# Designing a minibinder for a nuclear transport factor 2 family protein

The target is a nuclear transport factor 2 family protein from Sinimarinibacterium flocculans.

Target sequence: MKAIDCAEIERQCSQLVAKFALYVDHRRYADVLALFTSDGSFSRPGLSVSGRQQMSAWLDSRPGNWVTCHFCGPTVFETMDAGEARAVTCVTVYQGEESAGSIPRLELPAALVEYQDVFRRTDDGWRIASRNVKPIMAKGAS

Starting binder: VVEELEREFERAVKEKNFRAAKRVLKRVKRELAEARRRGDEEEAEEFSELLEMVEIQHTFMKLA

A model of the two together, with the target as the first chain:
Amino acid sequence: MKAIDCAEIERQCSQLVAKFALYVDHRRYADVLALFTSDGSFSRPGLSVSGRQQMSAWLDSRPGNWVTCHFCGPTVFETMDAGEARAVTCVTVYQGEESAGSIPRLELPAALVEYQDVFRRTDDGWRIASRNVKPIMAKGAS
Amino acid sequence: VVEELEREFERAVKEKNFRAAKRVLKRVKRELAEARRRGDEEEAEEFSELLEMVEIQHTFMKLA
């Protein structure tokens, strides 16, 4: 018997994915950092950061007038054991900018991406050890 | 003008100057719209190609 059942691992790790989207879209960057392991990494085209200092600097650099919505589909687990899980989540990303306090006009999604995640069990629970953002479709692609 | 805007955008991305990147994107869109209004098919094609590159990179800058 495994030390932790698979359903509980799925529940905890799926919450990490959902919380990331909520926290980043709400500019709750300290809460975003807490979702990762202390040595955790994040990469997307044009950005690769590792550890709390680099990740915090990246998040803090995001302009305050950006409005984003990361709409996540279900997280699909590819591998899972007591200490590590790997999964993919399809994410629809809306992007806009606030002007004069007005809600931005809703446009078509700016991107559809995959979060390719590695989760690691720590003494304080499950955390994101690595996220790679893979664009599938993007505004501006020919 | 197209090559100048492309260089300006590349610099903005490298320097993480999001405001400058946004300004270039807006200018490329405006130039394309004006070229189309004038019926300048060659210029419109040039700005359309630049817009594709600039817009995808601008999208990538915002991804989390």

All structures and binding changes here are computed, with variants judged by a prediction model's score rather than by laboratory measurement.

## The end of helix 3 and the contact from helix 2

The first variant carries M61F. The binder's Met61, near the end of helix 3, hydrogen-bonds through its backbone to the target's Arg44. The mutation is expected to reduce affinity sharply, and the starting design remains the incumbent, the best design so far. The model cannot place the variant reliably on the target. A rigid ring may fit poorly where flexible methionine sits, but a backbone contact alone does not explain such sensitivity.

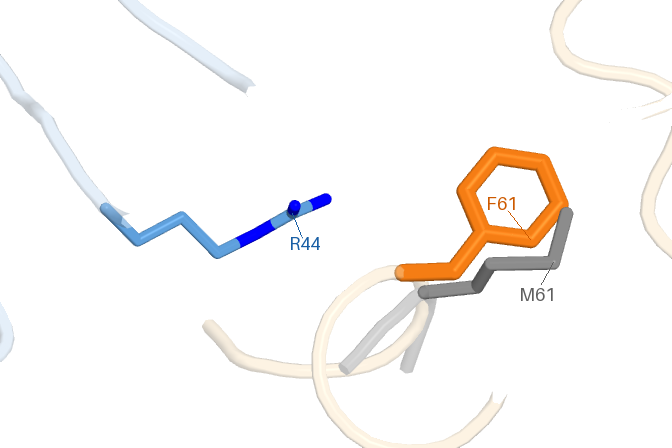
M61F beside the target's Arg44, with the old side chain in gray, the new one in orange and target residues in blue. Here and below, any dashes link polar atoms that lie close in one sampled model; only those that persist from model to model count as bonds in the text.

Next, F18Y and E55A come together. Phe18, in the binder's helix 2, rests against the target's Pro63 and Trp66, while Glu55, in helix 3, lies against the target's Lys139 and Gly140. Far superior by the score, this variant becomes the incumbent. Tyr18 keeps both partners and adds the target's Ser61, Ala55 sits against Gly140 and Ala141, and the binder's Glu52 gains a hydrogen bond to the Ala141 backbone. Tyrosine extends the ring with a polar tip, and alanine may let the helix settle closer, but neither mutation can be credited alone.

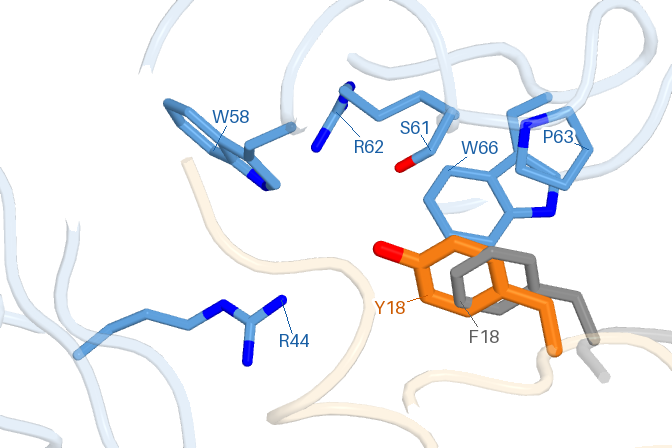
F18Y among the target's Trp58, Ser61, Arg62, Pro63 and Trp66.

M61R puts a long, positive side chain in place of the binder's Met61, whose backbone bonds to the target's Arg44. The variant is far inferior by the score, and its binding position is uncertain. Repulsion from Arg44 is conceivable, but uncharged phenylalanine fares badly too, so a need for methionine's particular shape is the simpler inference.

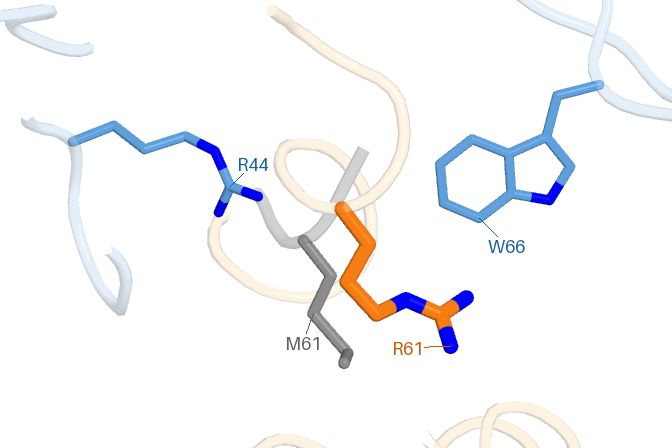
M61R near the target's Arg44 and Trp66.

## Helix 3 along the target's C-terminal tail

E52H replaces the binder glutamate that hydrogen-bonds to the backbone of the target's Ala141. This is expected to reduce affinity, so Glu52 stays. His52 only grazes the target's Gly140 and Ala141. A carboxylate on a flexible arm is a good hydrogen-bond acceptor, and the shorter, stiffer histidine probably cannot take its place.

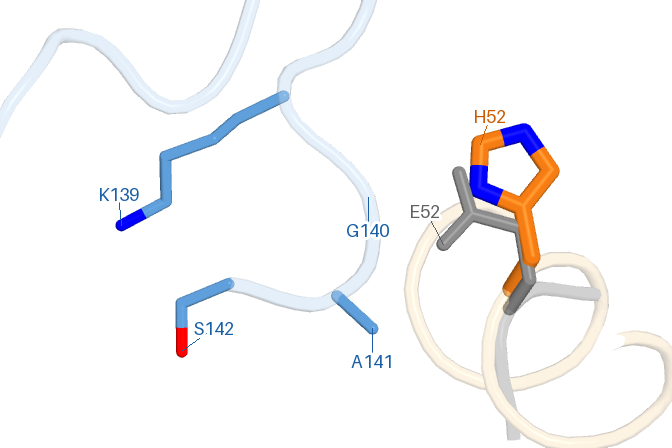
E52H beside the target's Lys139, Gly140, Ala141 and Ser142.

L51F and A55Q enlarge two binder residues a helical turn apart. Leu51 touches the target's Ala141, and Ala55 touches both Gly140 and Ala141. By the score, the pair is inferior to the incumbent. Both new side chains reach Ala141, but position 55 loses Gly140. These tiny target residues offer little surface for added bulk, and glutamine may hold the tail away, although the two effects are not separated here.

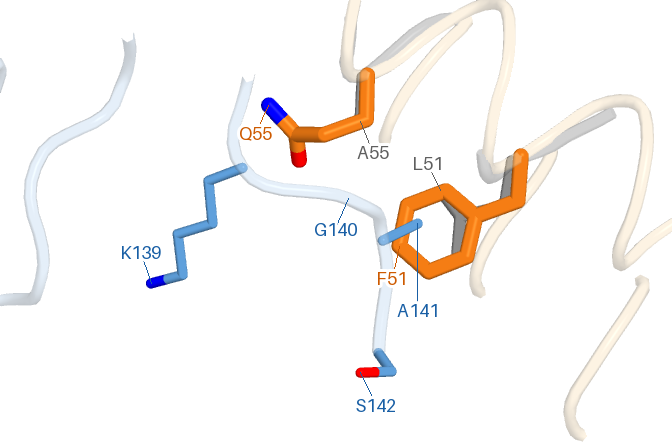
A55Q and L51F along the target's Lys139, Gly140, Ala141 and Ser142.

## The binder's tip and the target's strands

L63N alters the binder's penultimate residue. Leu63 lies against Val93 and Val113 on the target's strands, and its backbone hydrogen-bonds to the target's Arg44. A large reduction in affinity is expected. No dependable complex emerges, so the new contacts are unknown. Asparagine is close to leucine in size, but its amide needs hydrogen-bond partners that valine side chains cannot supply, which probably makes it a poor match.

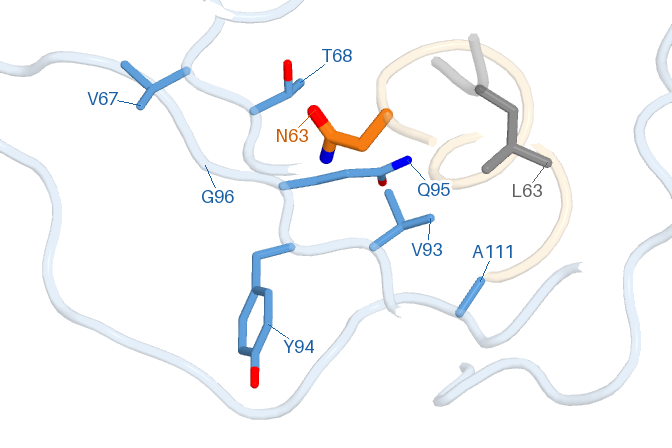
L63N, with the variant overlaid on the earlier design's pose, near the target's Val93, Tyr94, Gln95 and Ala111.

K22M is then paired with L63A. The binder's Lys22, in helix 2, forms a salt bridge with the target's Glu97, while Leu63 has its two valine contacts and its backbone bond to Arg44. The variant proves far inferior by the score, and the model again finds no convincing placement. Methionine cannot form the salt bridge and alanine offers much less nonpolar surface, so either loss, or both, could be responsible.

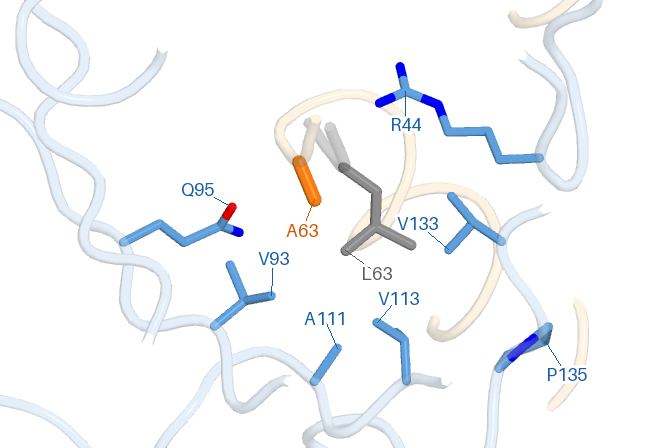
L63A among the target's Arg44, Val93, Ala111, Val113 and Val133.

## The loop before helix 2

K16L changes a binder loop residue that leans on the target's Leu47. The mutation is expected to enhance affinity, and it joins F18Y and E55A in the new incumbent. Leu16 keeps Leu47 and also reaches the target's Trp58, while the binder's Tyr18 now hydrogen-bonds to the target's Ser61. Lysine makes no salt bridge here, so trading its charge for a branched hydrocarbon likely suits this nonpolar patch.

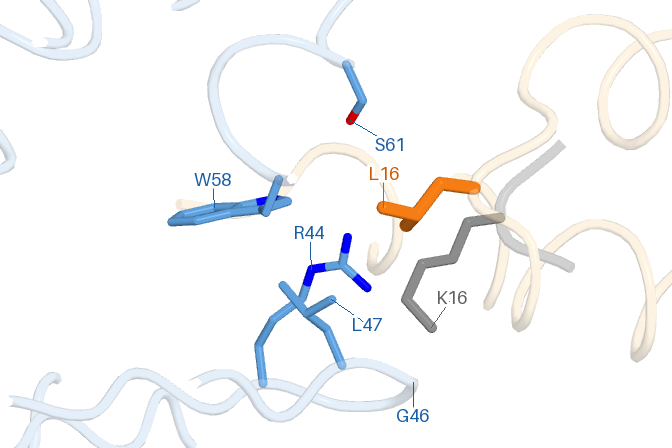
K16L near the target's Gly46, Leu47, Trp58 and Ser61.

## The pocket and its surroundings

L51N and A64K are made together. The binder's Leu51 touches the target's Ala141. Its terminal Ala64 nestles against the target's Phe20, Val24 and Trp58, with backbone hydrogen bonds to His70 and Tyr115. Affinity is expected to fall steeply. Asn51 hardly reaches Ala141. Lys64 adds packing against the target's Leu59 and His70 but loses the His70 hydrogen bond, and the binder's Lys62 loses its backbone bond to the target's Arg62. Burying a long, charged side chain in a largely nonpolar pocket is a plausible cause, though L51N may contribute.

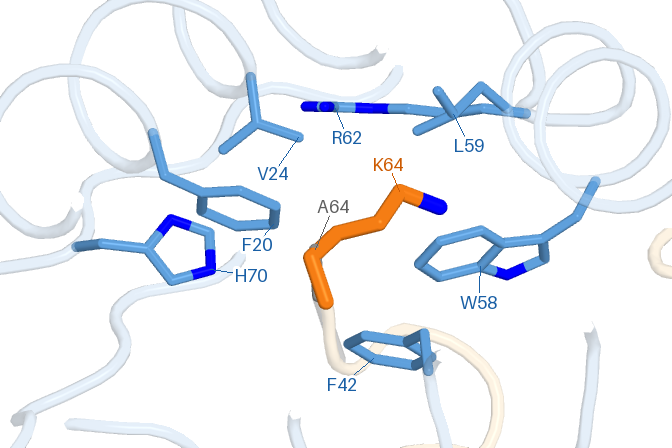
A64K among the target's Phe20, Val24, Phe42, Trp58, Leu59 and His70.

L51Y changes only the binder's Leu51, again at its contact with the target's Ala141. The variant is about level by the score, and the incumbent stays. Tyr51 still touches Ala141. Elsewhere, the binder's Leu16 gains the target's Ser61 and its Ala55 loses Gly140. Position 51 apparently has room for a ring but little for it to grip.

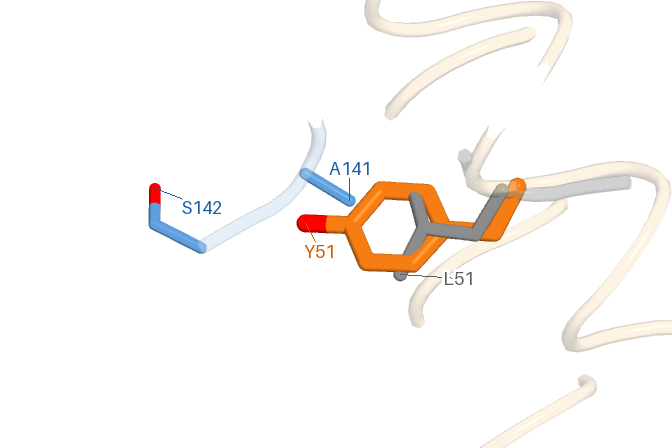
L51Y beside the target's Ala141 and Ser142.

Y18V and F60V replace two binder aromatics with valine. Tyr18 hydrogen-bonds to the target's Ser61 and covers Pro63 and Trp66. Phe60 lies against the target's Pro45 and Pro135, with a backbone bond to Arg44. Together the mutations are expected to reduce affinity greatly. Val18 retains only Trp66, and Val60 only Pro45. Other contacts shift both ways, with the binder's Leu16 losing Trp58 and its Ala64 losing Val24. Aromatic faces pack well against proline rings, and valine is probably too short to substitute, but the cost cannot be divided between the sites.

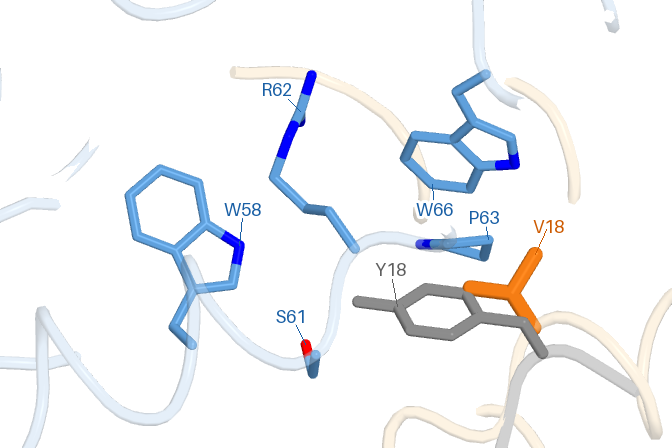
Y18V near the target's Trp58, Ser61, Arg62, Pro63 and Trp66.

L63A now appears alone, trimming the binder leucine that contacts the target's Val93 and Val113. It is far inferior by the score. Ala63 keeps the backbone bond to the target's Arg44 but touches neither valine. The binder's Phe60 picks up Ala111 and Ala138, while Leu16 loses Leu47 and Glu52 loses its bond to Ala141. The leucine side chain thus seems essential, and its removal could account for the earlier result with K22M, leaving the value of that salt bridge unsettled.

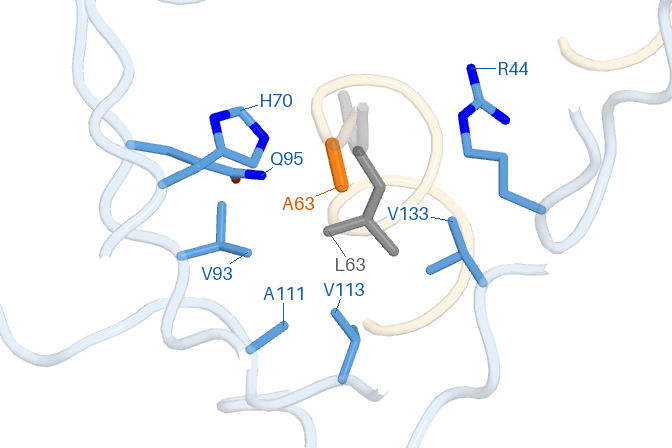
L63A among the target's Arg44, His70, Val93, Val113 and Val133.

L63E offers those same target valines a longer, acidic neighbor in place of the binder's Leu63. Here too, the expected reduction in affinity is large. Glu63 keeps the backbone bond, packs against the target's Arg44 and Val93, and hydrogen-bonds to His70, but it loses Val113. The new bond probably cannot repay the cost of taking a carboxylate out of water. Like asparagine and alanine, glutamate lacks leucine's nonpolar bulk.

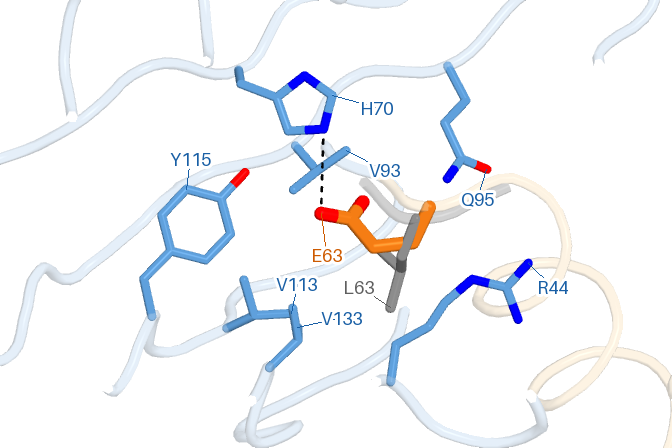
L63E among the target's Arg44, His70, Val93, Val113 and Tyr115.

## The rim around the target's Trp66 and Trp58

K62F replaces the binder's Lys62, which lies against the target's Trp66 and Gln95 and bonds through its backbone to Arg62. Affinity is expected to stay about the same, and lysine is kept. Phe62 preserves both packing contacts but not the bond. The binder's Thr59 switches its hydrogen bonding from the target's Gln95 to the Lys139 backbone, and Glu52 loses its bond to Ala141. A ring can apparently stand in for lysine's hydrocarbon stem, with gains and losses roughly balancing.

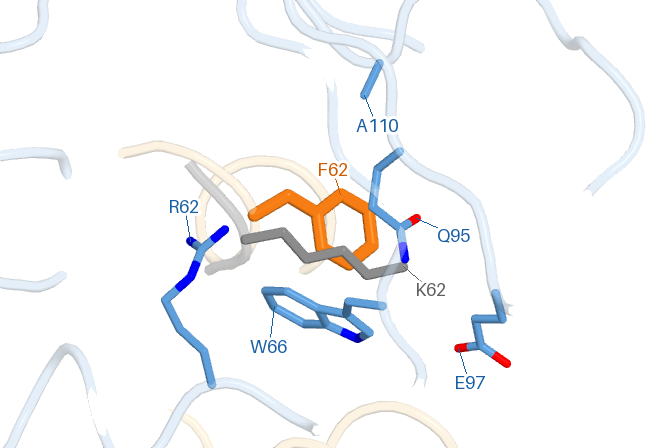
K62F near the target's Arg62, Trp66, Gln95 and Glu97.

L16F enlarges the binder leucine resting on the target's Leu47 and Trp58. The score ranks it inferior to the incumbent. Phe16 keeps both partners and adds the target's Ser61, yet in helix 3 the binder's Ala55 loses Gly140 and Ile56 loses Ala138. The ring may nudge the whole binder, though the contacts do not clearly explain the decline. Being nonpolar is evidently not the only requirement here.

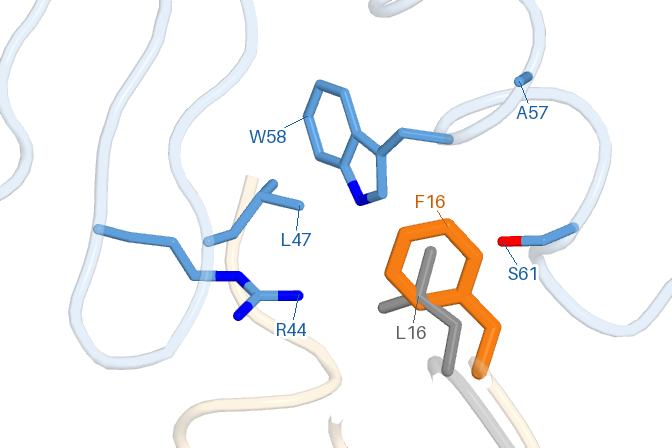
L16F near the target's Leu47, Ala57, Trp58 and Ser61.

## Where helix 3 meets the strands

M61L and L63Y alter two binder residues whose backbones bond to the target's Arg44, with Leu63 also touching Val93 and Val113. The combination is far inferior by the score, and its placement is too uncertain to read contacts from. Tyrosine may be too large and polar for the valine site, and branched leucine may not mimic methionine. Both positions are sensitive when changed alone, so neither can be singled out.

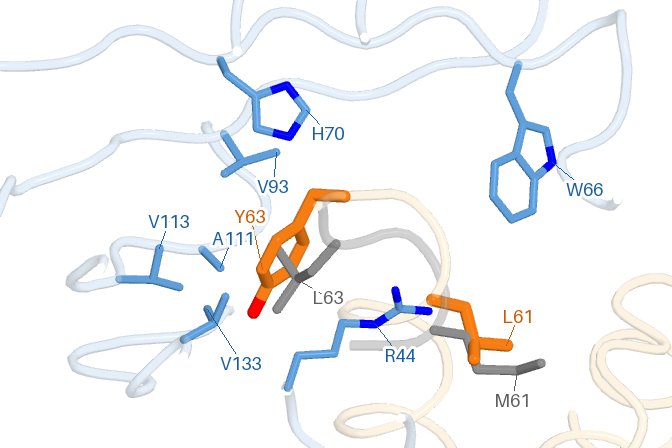
L63Y and M61L near the target's Arg44, Trp66, His70, Val93 and Val113.

T59N changes the helix 3 threonine that touches the target's Ala110 and makes a backbone hydrogen bond to Gln95. The variant is expected to enhance affinity and becomes the incumbent. Asn59 keeps Ala110, gives up the Gln95 bond and hydrogen-bonds to the backbone of the target's Lys139. The binder's Leu16, Tyr18 and Phe60 gain the target's Ser61, Arg62 and Ala138 respectively, while Ile56 loses Ala138 and Lys62 loses its bond to Arg62. Threonine also reaches Lys139 in some other variants, so the advantage may lie in the amide's geometry and the accompanying repacking.

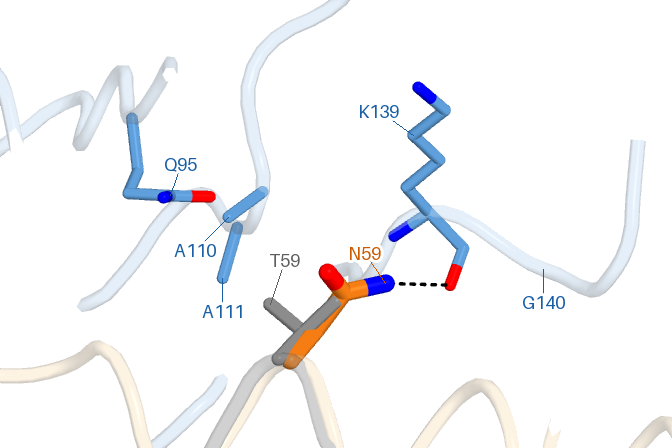
T59N near the target's Gln95, Ala110, Lys139 and Gly140.

## The complex as a whole

This last incumbent is the best design overall. It carries K16L, F18Y, E55A and T59N, is far superior to the starting design by the score, and has a confidently predicted interface.

Final binder: VVEELEREFERAVKELNYRAAKRVLKRVKRELAEARRRGDEEEAEEFSELLEMVAIQHNFMKLA

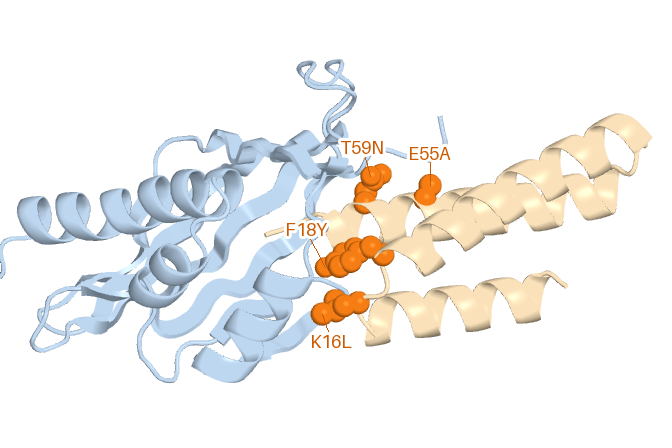
The final complex, with the target in pale blue, the binder in pale orange and side chains that differ from the start as orange spheres.

## What the target wants from a binder

The predictions favor a binder anchored by residues 60 to 64. Leucine at 63 supplies nonpolar bulk against the target's Val93 and Val113, and smaller, polar or acidic replacements are best avoided. Methionine is preferred at 61, for reasons the contacts leave unclear. Paired mutations suggest keeping a small Ala64 in the pocket formed by the target's Phe20, Val24 and Trp58, and an aromatic Phe60 against Pro45 and Pro135. Backbone bonds to the target's Arg44, His70 and Tyr115 complete this anchor.

Beside it, the predictions favor leucine over lysine or phenylalanine at binder position 16. They also support Tyr18 against the target's Ser61, Pro63 and Trp66, although it is never tested alone. The binder's Lys22 keeps a salt bridge to Glu97 whose worth is unknown.

Along the target's tail, the favored binder residues are asparagine at 59, glutamate over histidine at 52 and, tentatively, a small side chain at 55. Glu52's bond to the tail is absent from the final model, so that bond alone may not explain its preference. Positions 51 and 62 accept an aromatic ring without predicted benefit. Throughout, a side chain that matches the size and polarity of its site does better than one that merely adds contacts.